The target is a polyketide cyclase from Bdellovibrionales, or possibly one domain of it: MASIEKKENFKCTPSQLFSILSDYESYPDFLGDVKGISILKSTKTYKIVEYTVSIIKDITYQLRVKENKNKNISWTLEKGLMFKSLNGSWTLKDSKTKKGTTDVVYEVDMKLRLFAPKIIEKTLVEINLKTMMKSFKQRVKKLYG

The starting design is a 93-residue minibinder: QSSLAPSRKFLAQFKKMIRELKGSSYSKKDIIKILINELKRFIQMLKRREEEKEEEEEEEDEEFEEEEEEEDFFLKEALAEYFDVIEELEEEE

Co-folded model of the target and the binder:
């Protein structure tokens, strides 16, 4: 199981960042690896979001997503052939040192169904996370810069 | 030396190795071990280059970012080749 934690600072408020992170249907517009998004179910307490992504190859999976407005987005795997598990979260807090910005803790735990040693799974996550973080920061700059 | 030439060369050599291993008498375990070891060497090489570039304070240069993205592309392609082999071997069970 590959477990990654990444701390980042985003140059926008938590409510502004939350609006970007929770706008799943816009992800294909700026996340290069995301080919498609479908919101299959939306309730007061959770959403089922289907991702079609091009990471190693084109894969489709569904996440059960829970939102705590302006504070947290978390998910677990609902359905997906490529994963044994896929869990993660965004945690958003006002920065104590950089006023008007958001300190974020991003967490993800991933286990692929196919055999891979931890270093390979972790490397795959790190590559995709690096690209994803760059894209979210560029989106923040575009919308609130 | 360009960072792109070693990475492109690695992917080509990795694909060739997979073809040769599929035609060999090596066991499934040995094939997997060989591929994992080659991927580990490549990952370590890329990490060493990243550390050297950070020491030169070039990590935020647009050219450095483009080179890193292309290196990540070749690593992703090699990882895809690895997982294709694993999937193929598991289907034979």
């Amino acid at each position: 199981m590959a477990s990654i934690e990444k701390k980042e600072n985003f140059k926008c408020t938590p409510s502004q960042l939350f609006s970007i992170l929770s706008d799943y249907e816009s992800y294909p517009d700026f996340l290069g690896d995301v080919k498609g998004i479908s919101i299959l179910k939306s309730t007061k307490t959770y959403k089922i979001v289907e991702y079609t992504v091009s990471i190693i190859k084109d894969i489709t999976y569904q996440l059960r997503v829970k939102e705590n407005k302006n504070k947290n987005i978390s998910w677990t795997l609902e359905k997906g052939l490529m994963f044994k598990s896929l869990n993660g979260s965004w945690t958003l807090k006002d920065s104590k040192t950089k006023k008007g910005t958001t300190d974020v803790v991003y967490e993800v735990d991933m286990k692929l169904r196919l055999f891979a040693p931890k270093i390979i799974e972790k490397t795959l996550v790190e590559i995709n996370l690096k690209t994803m973080m760059k894209s979210f920061k560029q989106r923040v700059k575009k919308l609130y810069g | 030396q360009s960072s792109l030439a070693p990475s492109r060369k690695f992917l080509a050599q990795f694909k060739k190795m997979i073809r040769e291993l599929k035609g060999s008498s090596y066991s499934k375990k040995d094939i997997i071990k060989i591929l994992i070891n080659e991927l580990k060497r490549f990952i370590q090489m890329l990490k060493r280059r990243e550390e050297e570039k950070e020491e030169e304070e070039e990590e935020e240069d647009e050219e450095f970012e483009e080179e890193e993205e292309e290196e990540d592309f070749f690593l992703k392609e090699a990882l895809a080749e690895y997982f294709d082999v694993i999937e193929e071997l598991e289907e034979e069970e």

The site is largely hydrophobic. A target helix presents I119, I120, T123, L124 and I127, and neighbouring stretches add I56 and L112 through P117. Charged D33, K57, K130 and K134 lie around this surface. The binder meets it with helix 2, including I36, L39 and I43, and with a long face of helix 3 running from E68 to E87.

The structures and the changes in binding described here are all predictions, and none is a measurement. Every mutation is in the binder, and each variant is compared with the current lead, initially the starting design.

## Variant 1: E68H/K76R/Y82F

With E68H/K76R/Y82F, predicted binding is weaker. On helix 3, H68 reduces a salt bridge with target K130 to a hydrogen bond. F82 lacks the hydroxyl that bonds to the target's F115 backbone, and its ring moves from A116 to I120. R76 keeps the salt bridge to target D33 and adds hydrogen bonds to T131 and the I55 backbone. These gains apparently fail to offset the losses, which include helix 2 contacts with target F115 and I120.

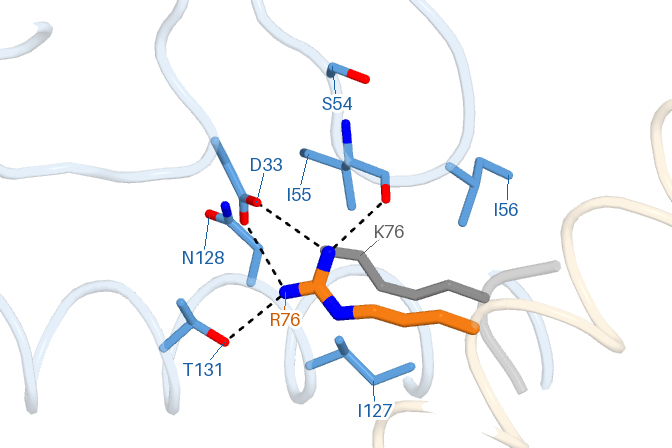
K76R near target D33, I55, I127 and T131, with the old side chain gray, the new one orange and target residues blue. These views use one predicted model apiece and draw its polar contacts as dashes; the text goes by what most predictions agree on, which may be fewer bonds.

## Variant 2: E69D/L79N/F83M

The predicted effect of E69D/L79N/F83M is strongly negative. No reliable bound arrangement emerges, so only the old contacts can guide interpretation. Binder E69 pairs with target K134, L79 rests on L124, and F83 sits among I56, L112, L114, A116 and I120. Placing a polar amide in this hydrophobic centre while removing the neighbouring ring is a plausible cause.

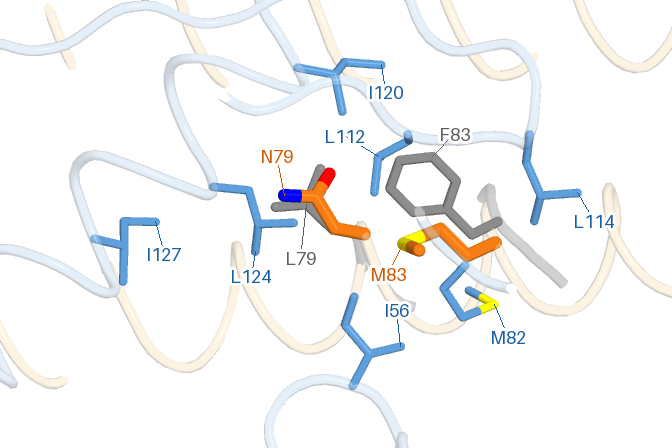
F83M and L79N, shown with target I56, L112, L114, I120 and L124.

## Variant 3: S2T

S2T leaves predicted binding essentially unchanged. The position lies in the binder's N-terminal loop, where neither serine nor threonine makes lasting contact with the target.

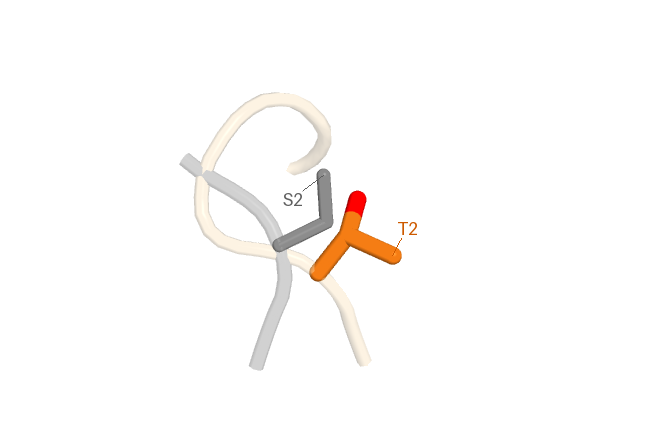
S2T, with no target residue near enough to be drawn.

## Variant 4: K40R/L79Y/E87K

K40R/L79Y/E87K is inferior by the score. E87K turns a salt bridge with target K57 into a close meeting of positive charges, a likely penalty. On helix 2, R40 gives up the lysine's contact with target I119 and only grazes P117. Y79 does find partners, keeping target L124, reaching I120 and hydrogen bonding to T123, so the tyrosine cannot be assumed to be at fault.

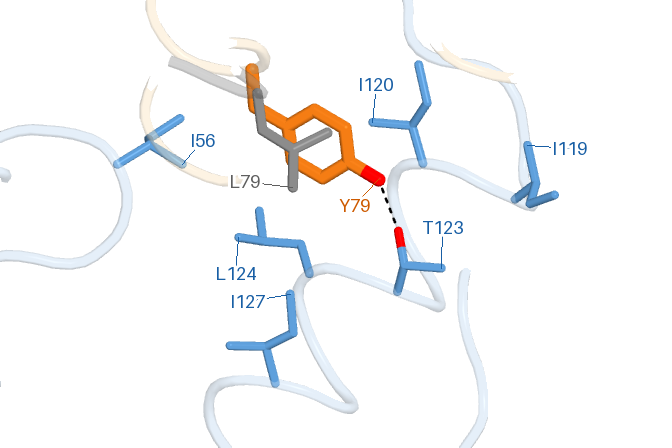
L79Y beside target I120, T123 and L124.

## Variant 5: I36P/Y82F/D84N

For I36P/Y82F/D84N, predicted binding is weaker. P36 keeps target P117 but loses I120, and proline, having no backbone NH, may also disturb helix 2. F82 again trades the hydrogen bond to the target's F115 backbone for packing on I120. D84N removes only a marginal approach to target K57, making the other mutations the likelier causes. A new salt bridge from binder K47 to target E126 does not make up the difference.

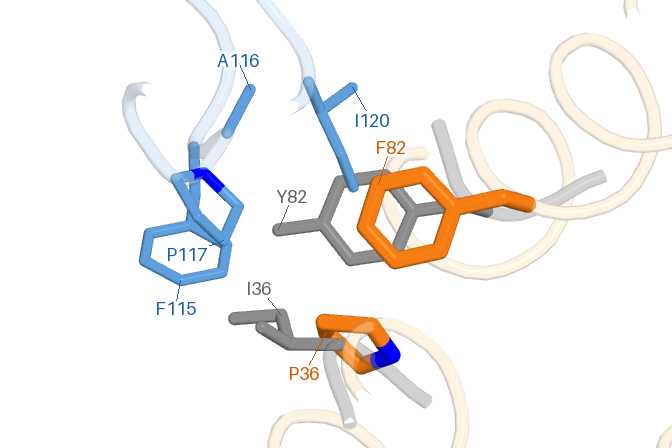
I36P and Y82F with target F115, A116, P117 and I120.

## Variant 6: E68D/L75K/E90L

E68D/L75K/E90L makes predicted binding much weaker. The shorter D68 scarcely reaches target K130, and the salt bridge disappears. K75 stays against target I127 but leaves T123, bringing a charge to a patch that leucine covered with hydrocarbon. L90, like the glutamate before it, merely brushes target L114. Binder F83 and E87 also lose their packing on L114, suggesting that the disturbance spreads along helix 3.

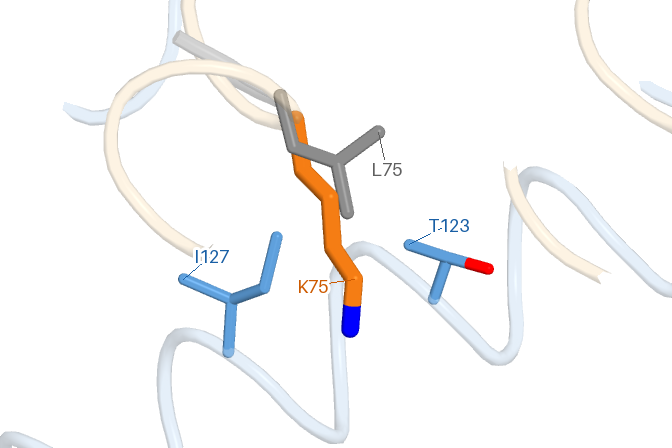
L75K next to target T123 and I127.

## Variant 7: I43A/E65K/E90V

I43A/E65K/E90V is far inferior by the score. The complex cannot be modelled with confidence. In the current lead, I43 on helix 2 lies against target T123, a contact that alanine may be too short to keep. E65K could add repulsion from nearby target K134, while E90V alters a residue at the fringe of L114 and F115. Their shares cannot be separated.

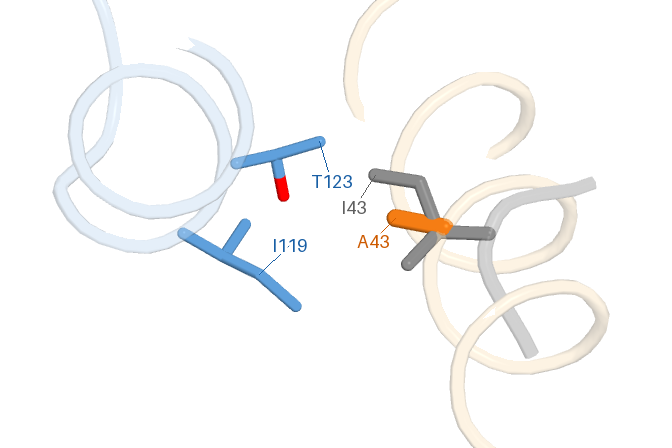
I43A alongside target I119 and T123.

## Variant 8: E69D

E69D alone has a neutral predicted effect. Aspartate is a methylene shorter than glutamate but still forms the salt bridge to target K134. This tolerance suggests that the large loss in variant 2 owes more to L79N, F83M or their combination.

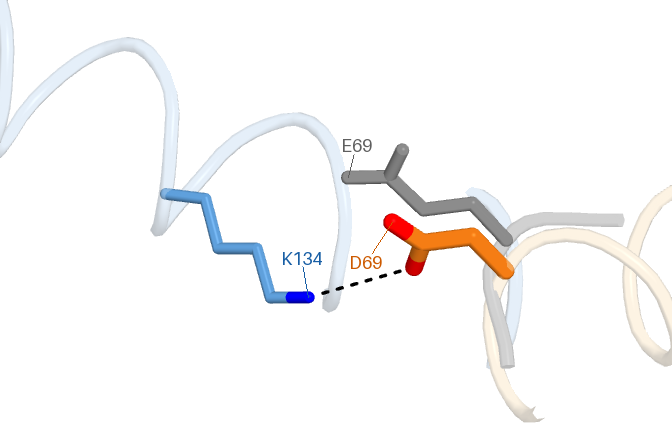
E69D and target K134.

## Variant 9: A80M

With A80M, predicted binding is stronger. Both side chains touch target I56 from helix 3, but the long, flexible methionine can cover more of a hydrophobic neighbour than a methyl group can, which probably contributes to the gain. Packing also extends elsewhere: binder K40 reaches target P117, I43 reaches I119, and L79 reaches T123. This variant becomes the current lead, and M80 is carried forward.

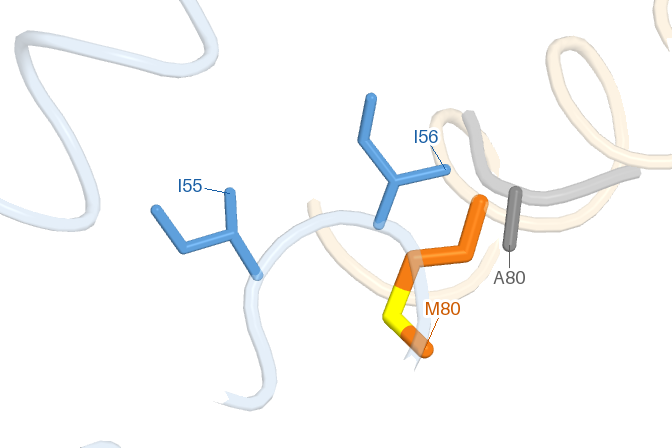
A80M beside target I55 and I56.

## Variant 10: L75I/L79F/E87S

The predicted effect of L75I/L79F/E87S is sharply negative. I75, branched closer to the backbone than leucine, keeps target I127 but loses T123. S87 cannot form the salt bridge to target K57 and hardly reaches L114. F79 adds target I120 to its contacts, yet binder F83 loses that same residue and Y82 loses A116. The extra ring may be displacing its neighbours.

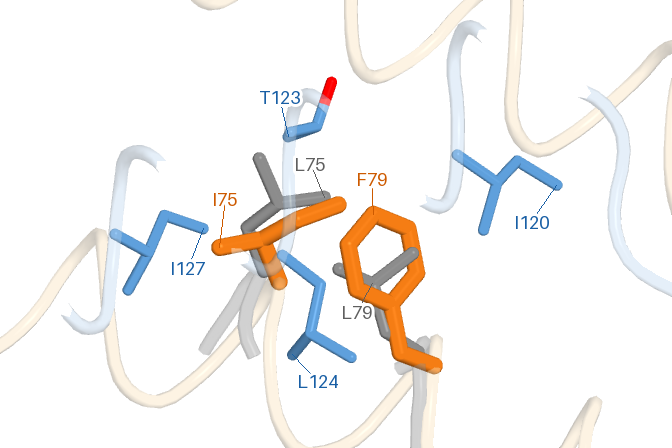
L79F and L75I with target I120, T123, L124 and I127.

## Variant 11: E90Y

Predicted binding is weaker with E90Y. In the current lead, E90, near the end of helix 3, forms a salt bridge with target R113. Tyrosine cannot replace that charge and settles on no other partner, while binder I32 loses contact with target F115. As a lone mutation, this is good evidence that glutamate suits this edge better than an aromatic ring.

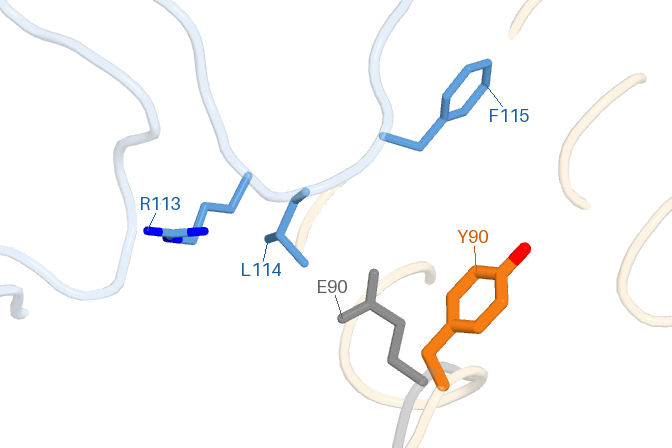
E90Y near target R113, L114 and F115.

## Variant 12: E91K

E91K is about level with the current lead by the score. Although it reverses a charge right beside binder E90, neither side chain engages the target consistently. Charge seems to matter little here without a partner in reach.

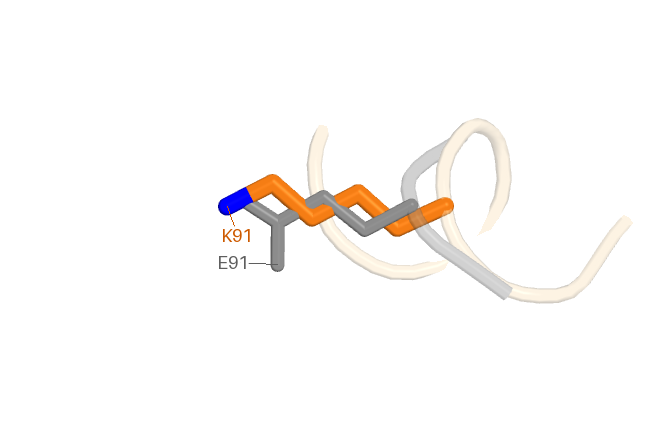
E91K, with no target residue close enough to appear.

## Variant 13: I86V

I86V produces no appreciable change in predicted binding. Valine keeps the branched, nonpolar character of isoleucine and still rests on target L114, so the extra carbon appears dispensable at this helix 3 position.

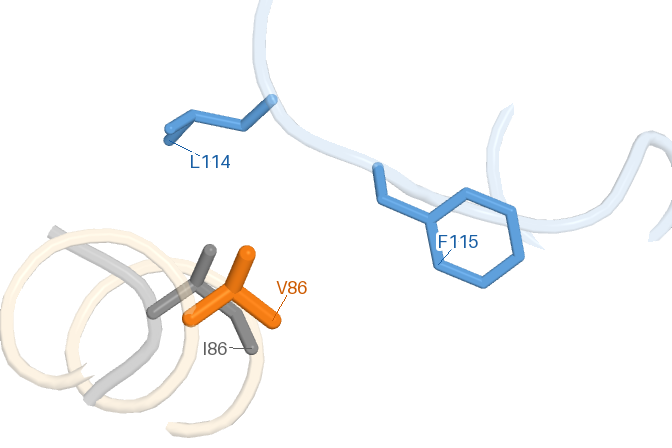
I86V with target L114 and F115.

## Variant 14: L79I/F83L/D84R

L79I/F83L/D84R is superior by the score. I79 retains target T123 and L124 and adds I120. The smaller L83 keeps target L112 and L114 but gives up I56, A116 and I120. R84 lies against target I56, presumably through its aliphatic stem, where aspartate had no stable partner.

The neighbours thus take over part of the phenylalanine's surface, perhaps with a better fit, although binder I32 loses target F115. No mutation can be credited individually. All three join M80 in the current lead.

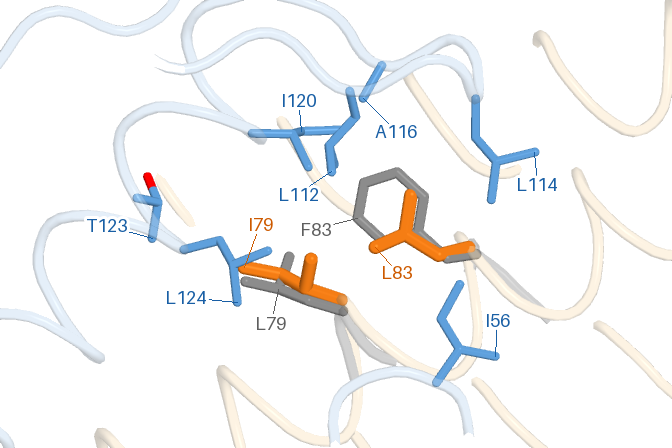
F83L and L79I among target I56, L112, L114, I120, T123 and L124.

## Variant 15: E60M

The predicted effect of E60M is negligible. The residue sits in a binder loop and has no persistent target contact before or after. Unlike M80, this methionine has no target surface to cover.

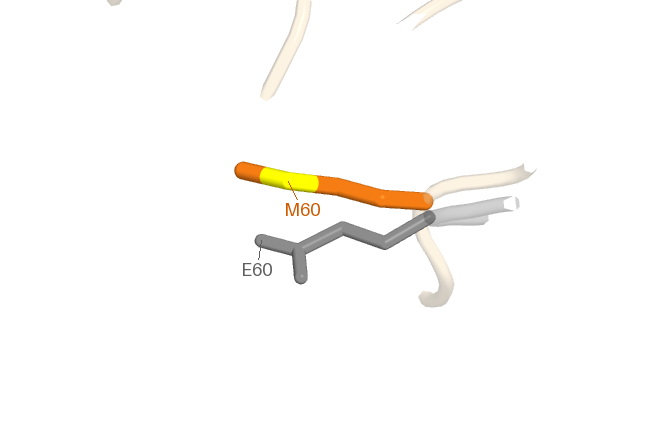
E60M, with no target residue within drawing range.

## Variant 16: I86V

I86V, now placed beside L83 and R84, again leaves predicted binding about the same. Either side chain meets target L114, so the tolerance survives the repacking nearby. The current lead retains isoleucine.

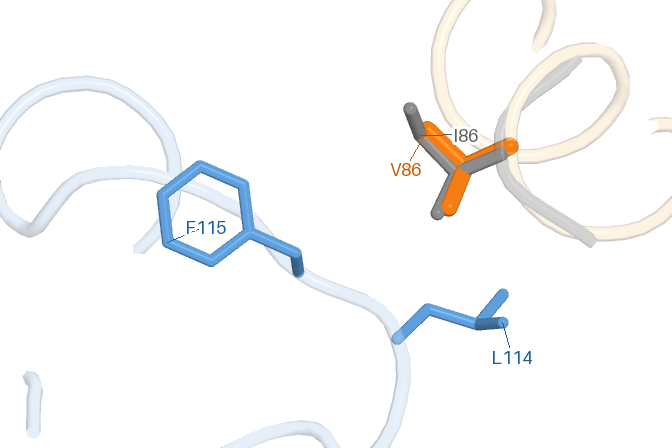
I86V next to target L114 and F115.

## Variant 17: I79M/Y82F/E87Q

With I79M/Y82F/E87Q, predicted binding is far weaker. M79 preserves the contacts with target I120, T123 and L124. F82, however, loses both the hydrogen bond to the target's F115 backbone and the packing on A116. Neutral Q87 abandons target K57 and L114, only skimming L81 and M82. Binder L75 and L83 also slip from target T123 and L114, respectively. Removing both polar anchors may loosen the placement of helix 3.

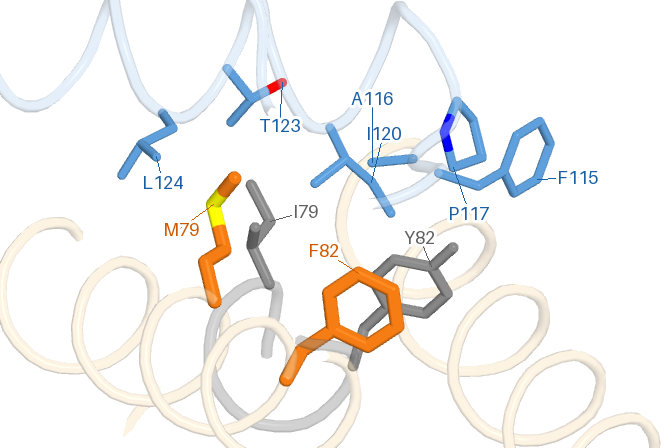
I79M and Y82F with target F115, A116, I120, T123 and L124.

## The resulting design

The best design overall is variant 14, which carries L79I/A80M/F83L/D84R. Its interface is modelled with confidence, and its predicted binding is stronger than that of the starting design.

Its sequence is: QSSLAPSRKFLAQFKKMIRELKGSSYSKKDIIKILINELKRFIQMLKRREEEKEEEEEEEDEEFEEEEEEEDFFLKEAIMEYLRVIEELEEEE

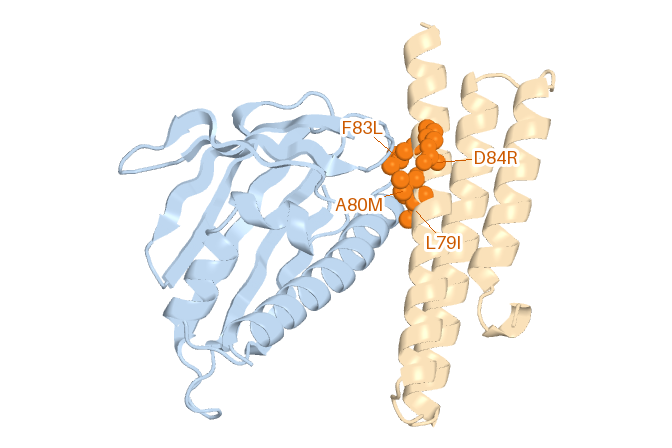
The whole final complex, with the target pale blue, the binder pale orange and side chains that differ from the start as orange spheres.

## What the target favors

The predictions favor continuous nonpolar cover over the target's helix and adjoining loops. Binder I36, L39 and I43 meet the stretch from F115 to T123, while L75 and I79 cover I120, T123, L124 and I127. Methionine at binder position 80, against target I55 and I56, is the only gain shown by a single mutation. Leucine at 83 serves target L112 and L114 when accompanied by I79 and R84, and either isoleucine or valine suits 86.

Around this centre, the predictions favor complementary polar groups. Binder E68 and D72 pair with target K130, either acid at 69 with K134, K76 with D33, E87 with K57, and E90 with R113. The hydroxyl of binder Y82 bonds to the target's F115 backbone. Every variant that replaces E68, L75, Y82 or E87 has weaker predicted binding, though each includes other mutations.

With the same caveat, the predictions argue against polar or charged residues at binder positions 75 and 79, aromatic rings at 79, proline at 36, alanine at 43, and a positive charge at 87. Tyrosine at 90 is unfavorable on its own. Mutations away from the interface, at 2, 60 and 91, bring no predicted benefit.